Sequence changes in a minibinder against IS1400 transposase B

The target was IS1400 transposase B from Pseudomonadota.

Target sequence: MPEALNQSWSIDFMHDALVCGRRFRTFNVVDDFNREALAIEIDLNIPAQRVVRVLDRIVANRGYPLKMRMDNGPELISQALAQWAETMV

Starting binder sequence: SNEEKLEKVVRYLNLFFQQGAEEALNEGLSYIDDDIARELLEKMKRHLEKIGQEGWAERVEEASKAYFASR

This is the structural model for those sequences.
């Protein structure tokens, strides 16, 4: 369990649809210590490149976490996240 | 086009979440029909509640009420 900020971040992906048939997705990053939203992103599609840019933005403001978790991400996003995590020295 | 308008809405919503600017939210919503806007905001509120972001869910609900009350 995290004991302070920036030790553990949780990443969540959700998707939904409007009655008109258009689908959208959300991407959220939360600090597990205080449940603070570090990012709330919405788009019609969220490619892996968008995820990397959001994470880099957070890191620019707060630095890297020790650990990241994602329970329900698409396979391509999970692969990009693993690759991004290798840069978390 | 309707796709182009929805892309604008999404961009303004992201600006709202990044900066807290309710004017950005209002601008984005103005590009789509009110029924679609209501549905989008309600679904965003529900998503925020699911991840424990009740403060953001309340901000979305309050902004939604203010926007539609003026119409």
């Amino acid at each position: 369990m995290p004991e302070a900020l920036n030790q553990s971040w949780s990443i969540d992906f959700m998707h939904d649809a409007l009655v008109c048939g258009r689908r959208f997705r959300t991407f959220n990053v939360v600090d597990d210590f205080n449940r603070e939203a570090l990012a709330i992103e919405i788009d019609l599609n969220i490619p892996a490149q968008r995820v990397v840019r959001v994470l880099d933005r957070i890191v620019a403001n707060r630095g890297y976490p020790l650990k990241m978790r994602m329970d329900n991400g698409p396979e391509l996003i999970s692969q990009a996240l693993a690759q991004w995590a290798e840069t978390m020295v | 086009s309707n796709e182009e308008k929805l892309e604008k809405v999404v961009r303004y919503l992201n600006l709202f979440f990044q900066q807290g600017a309710e004017e950005a939210l209002n601008e984005g919503l103005s590009y789509i029909d009110d029924d679609i806007a209501r549905e989008l905001l309600e679904k965003m509120k529900r998503h925020l509640e699911k991840i424990g972001q009740e403060g953001w869910a309340e901000r979305v609900e309050e902004a939604s009420k203010a926007y539609f009350a003026s119409r």

All structures and binding effects described here were predicted by computation, and none was measured.

The first step made the binder changes F17W and I36V, and predicted binding was weaker. In helix 1, F17 had rested on the target's I40, and the larger tryptophan reached I42 as well. Position 36 only grazed the target's L18 either way, so the contacts did not explain the loss.

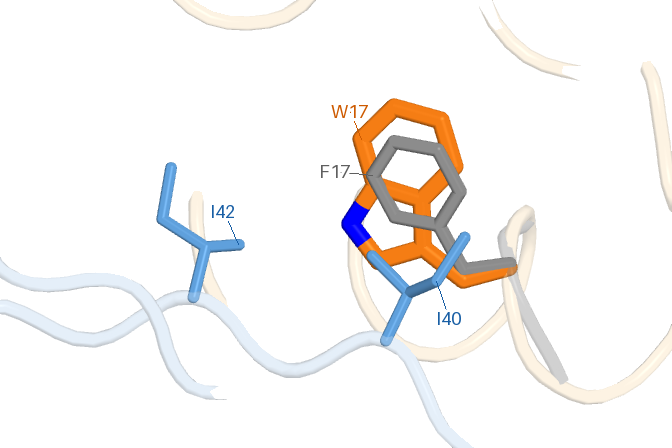
F17W beside target I40 and I42, with the old side chain in gray, the new one in orange and target residues in blue. Throughout, dashed lines are the polar contacts of just the one model drawn; some don't hold up in repeat predictions, and the text doesn't count them.

E7D with L13M left predicted binding about the same. Methionine lay against the target's I42 as leucine had, a conservative hydrophobic swap. The new aspartate sat near the like charge of the target's D43, with no evident net cost. The starting design was retained.

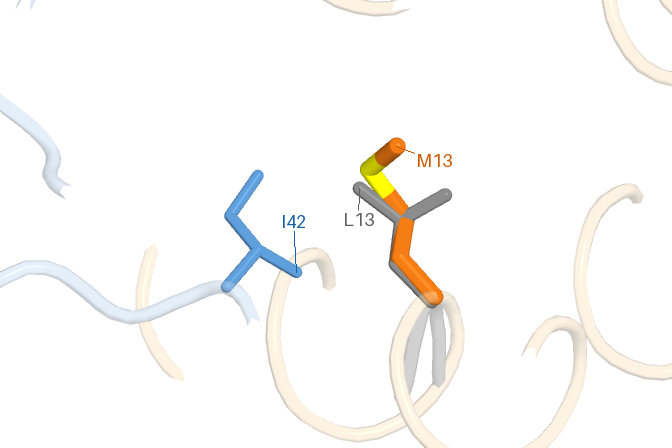
L13M beside target I42.

V10F and L40M also made little difference to predicted binding. The phenylalanine kept valine's contacts with target I42 and D43 and extended to F24 and L44. In helix 3, however, M40 gave up leucine's packing against target L18 and F24. Gain and loss may have cancelled, and neither change was kept.

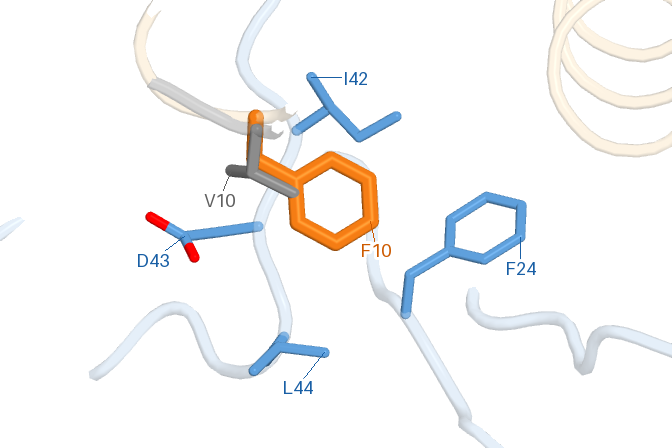
V10F with target F24, I42, D43 and L44.

With K50Y and Q53M, predicted binding was essentially unchanged. In the binder's loop, M53 traded glutamine's hydrogen bond to the backbone of target R35 for broader hydrophobic contact across V30, A37 and I40. Position 50 stayed at the fringe, and the binder's Q18 lost its hydrogen bond to target E41. This pair too was dropped.

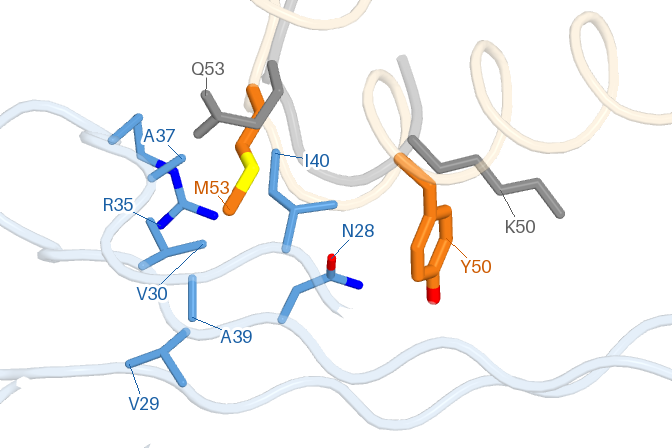
Q53M and K50Y with target residues including V30, R35, A37 and I40.

The next step, V10A with K43N, weakened predicted binding. K43 had formed a salt bridge with target D16, hydrogen-bonded to the backbone of A17 and lain against F24, whereas the short, neutral asparagine hardly reached that surface. Alanine at position 10 lost contact with target I42. Either loss could have been responsible.

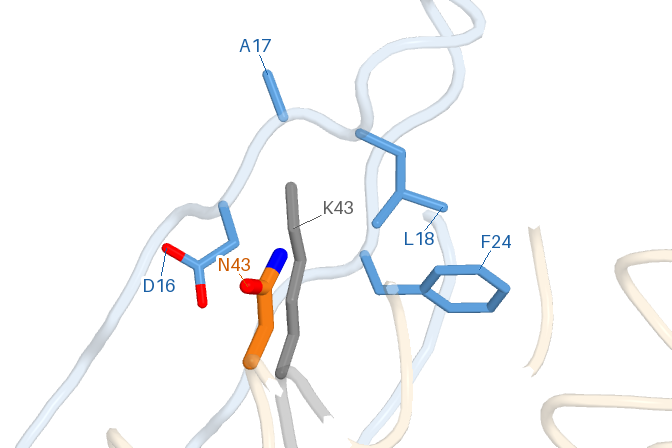
K43N with target D16, A17, L18 and F24.

E3F and M44K made predicted binding far weaker. F3 still touched the target's R22 but could not replace glutamate's salt bridge to it. M44 had nestled against target T26 and I42, while lysine made only glancing contacts, and the binder shifted on the target. A charge in that largely nonpolar site was a plausible cause, though it was not tested alone.

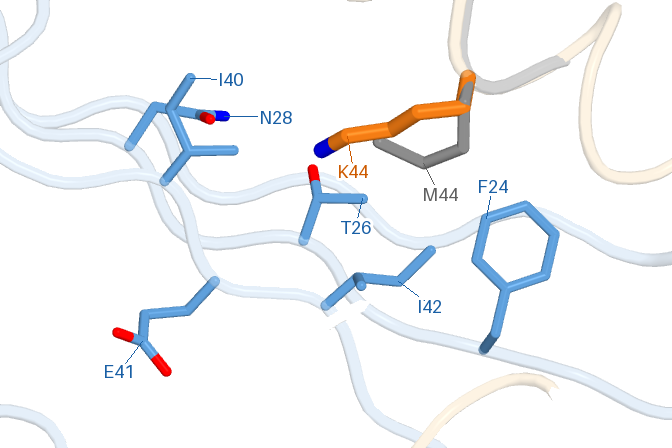
M44K with target residues including T26, N28, I40 and I42.

After F17R and E39R, predicted binding was again far weaker. The binder could no longer be placed reliably, so there were no new contacts to interpret. F17 had covered target I40, and E39 had lain along target L18 and V19, hydrogen-bonding to the latter's backbone. Arginine may have suited one or both hydrophobic patches poorly.

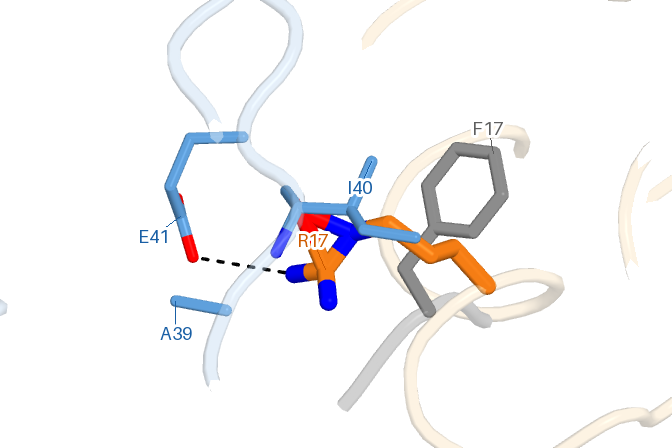
F17R with target A39, I40 and E41.

E7R with V9A gave stronger predicted binding. Arginine settled against the target's L44, which glutamate had only brushed, while position 9 made no lasting target contact before or after. Removing a negative charge near target D43 may have helped, as may alanine's greater preference for a helix. Both changes were carried forward in the best design so far.

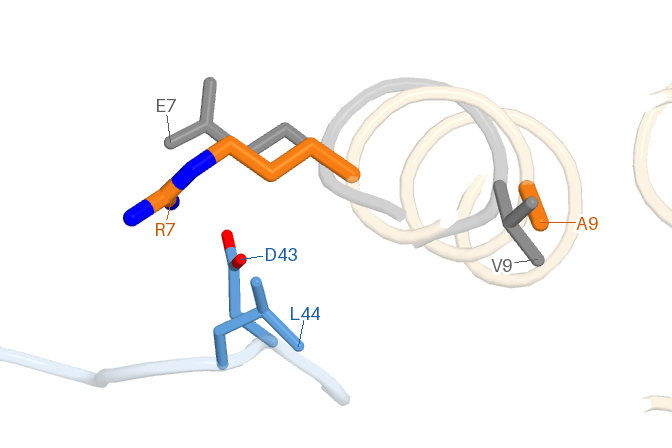
E7R and V9A with target D43 and L44.

Against that design, R7E and V10A weakened predicted binding. The restored glutamate also lay against target L44 this time, so that contact did not require arginine. Alanine scarcely reached target I42 and D43, where valine had fitted. Both steps containing V10A had now fared worse, which suggested that position 10 needed some bulk, although neither isolated it.

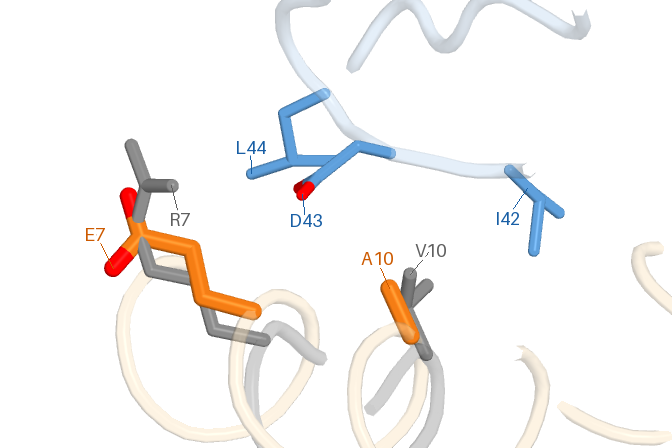
V10A and R7E with target I42, D43 and L44.

H47R and Q53L came next, and predicted binding was stronger. Histidine had hydrogen-bonded to target D16; the longer, charged arginine instead formed a salt bridge with D12 while staying against M14. L53 gave up the hydrogen bond to target R35 and covered the hydrophobic patch of V30, A37 and I40. Methionine had reached the same patch without a net gain, so coverage alone was not a full explanation. Both changes joined the best design so far.

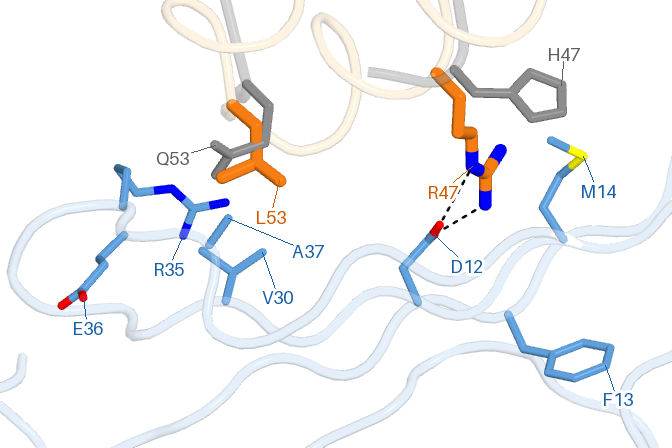
H47R and Q53L with target residues including D12, M14, V30 and A37.

R47A with G52R left predicted binding about level. Alanine lost the salt bridge to target D12 and most of the contact with M14, while R52 in the loop lay against target R35 despite their like charges. Either the new packing compensated, or the salt bridge contributed less than its appearance suggested. The changes were not adopted.

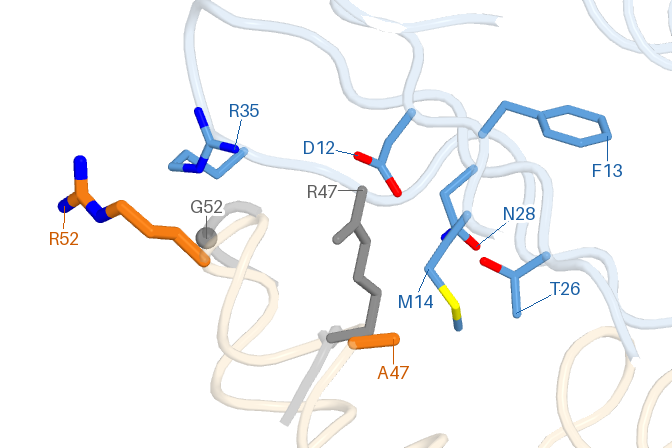
R47A and G52R with target residues including D12, M14 and R35.

The combination of E39R and K43V produced weaker predicted binding. R39 lost glutamate's packing and its hydrogen bond to the backbone of target V19. Valine made hydrophobic contact with target M14 and F24 but could not pair with D16. The added nonpolar contact apparently did not make up for what was lost along helix 3.

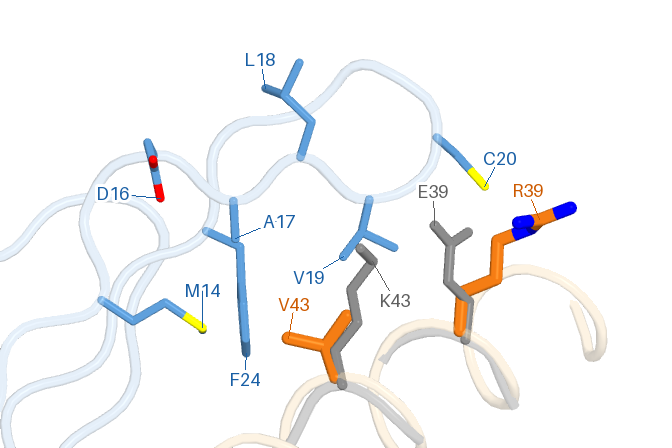
K43V and E39R with target residues including M14, D16, V19 and F24.

With K43L and W56L, predicted binding became far weaker. L43 kept contact with target F24 but lost the salt bridge to D16, which the binder's R47 took up. In helix 4, L56 still touched target I40, yet the binder's L48 and L53 both came away from it. The large tryptophan may have supported that hydrophobic cluster, though its role could not be separated from the lysine's.

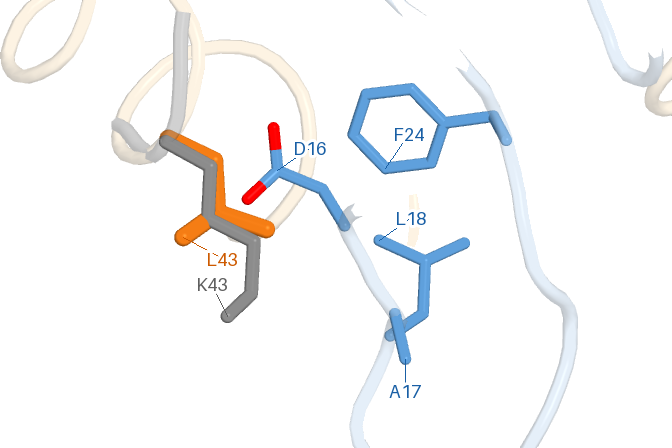
K43L with target D16, A17, L18 and F24.

F17Y and L48A likewise made predicted binding much weaker. Tyrosine preserved the ring's contacts with target I40 and I42, but alanine was too short to reach I40. The binder's L13 also parted from target I42, and its M44 from target T26. A cavity left by the leucine, a poorly accommodated tyrosine hydroxyl, or both could have loosened the interface.

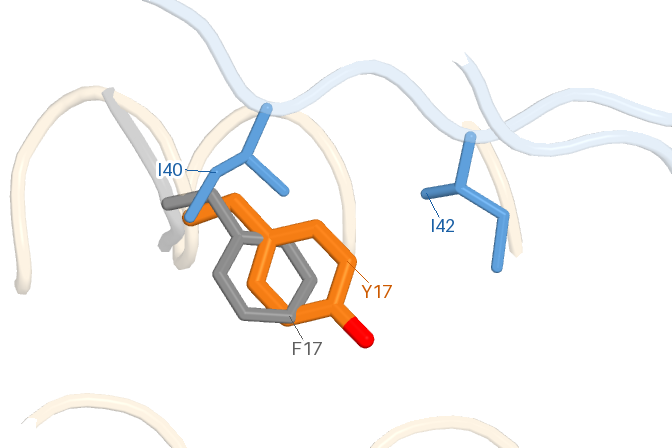
F17Y beside target I40 and I42.

L40V with L53V had no appreciable effect on predicted binding. V40 held on to target L18 but lost F24, and V53 retained only A37 of the target's hydrophobic patch. Meanwhile the binder's E54 gained packing and a backbone-to-backbone hydrogen bond with target R35, possibly offsetting the smaller side chains. The best design so far stayed as it was.

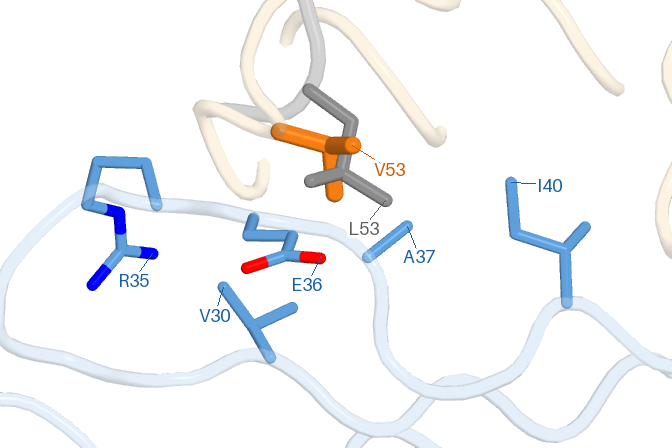
L53V with target residues including V30, R35, A37 and I40.

R47Y and L53I led to weaker predicted binding. Tyrosine lay against target M14 and hydrogen-bonded to D12 and N28, in place of the salt bridge. Isoleucine kept target V30 and A37 but missed I40. Earlier steps had tolerated losing either that salt bridge or that I40 contact, so the contacts gave no clear reason for the decline.

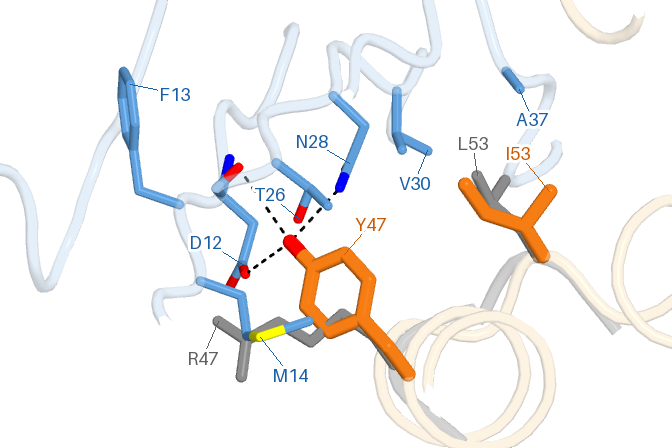
R47Y and L53I with target residues including D12, M14, N28, V30 and A37.

The best design overall carried E7R, V9A, H47R and Q53L. Its predicted binding was far stronger than that of the starting design, and its interface was modelled with confidence.

Final binder sequence: SNEEKLRKAVRYLNLFFQQGAEEALNEGLSYIDDDIARELLEKMKRRLEKIGLEGWAERVEEASKAYFASR

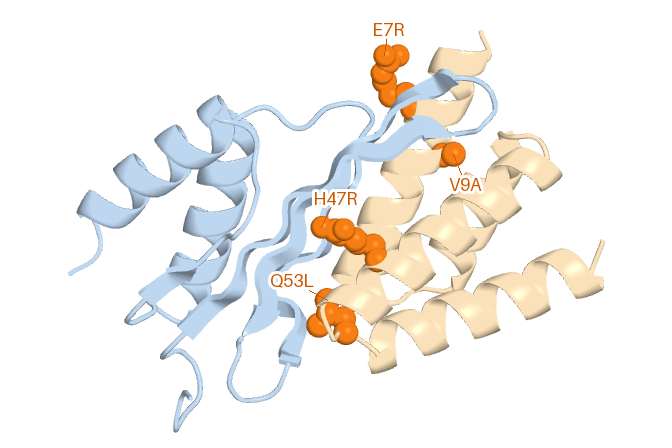
The whole final complex, with the target in pale blue, the binder in pale orange and the side chains that differ from the start as orange spheres.

Taken together, the predictions favored a binder that covered the target's hydrophobic strand residues, especially I40 and I42. The binder's V10, L13, F17 and M44 gathered around target I42, with N14 hydrogen-bonding to its backbone, while F17, L48, L53 and W56 surrounded target I40. Nonpolar side chains of adequate size suited this core, with phenylalanine at 17, leucine at 48 and tryptophan at 56. There was some latitude for methionine at 13, phenylalanine at 10, and other hydrophobic residues at 40 and 53.

Beside that core, the predictions favored lysine at binder position 43, paired with target D16, and glutamate at 39, against the backbone of target V19. Arginines at 7 and 47, near acidic parts of the target, each belonged to a pair that strengthened predicted binding, although R47 was dispensable in one combination. The changes to avoid were a positive charge at 17, 39 or 44, alanine at 10 or 48, and the tested replacements of F17, K43 and W56. Because every change came with a partner, these preferences remained inferences, best supported at positions 17 and 43, where every replacement tried accompanied weaker predicted binding.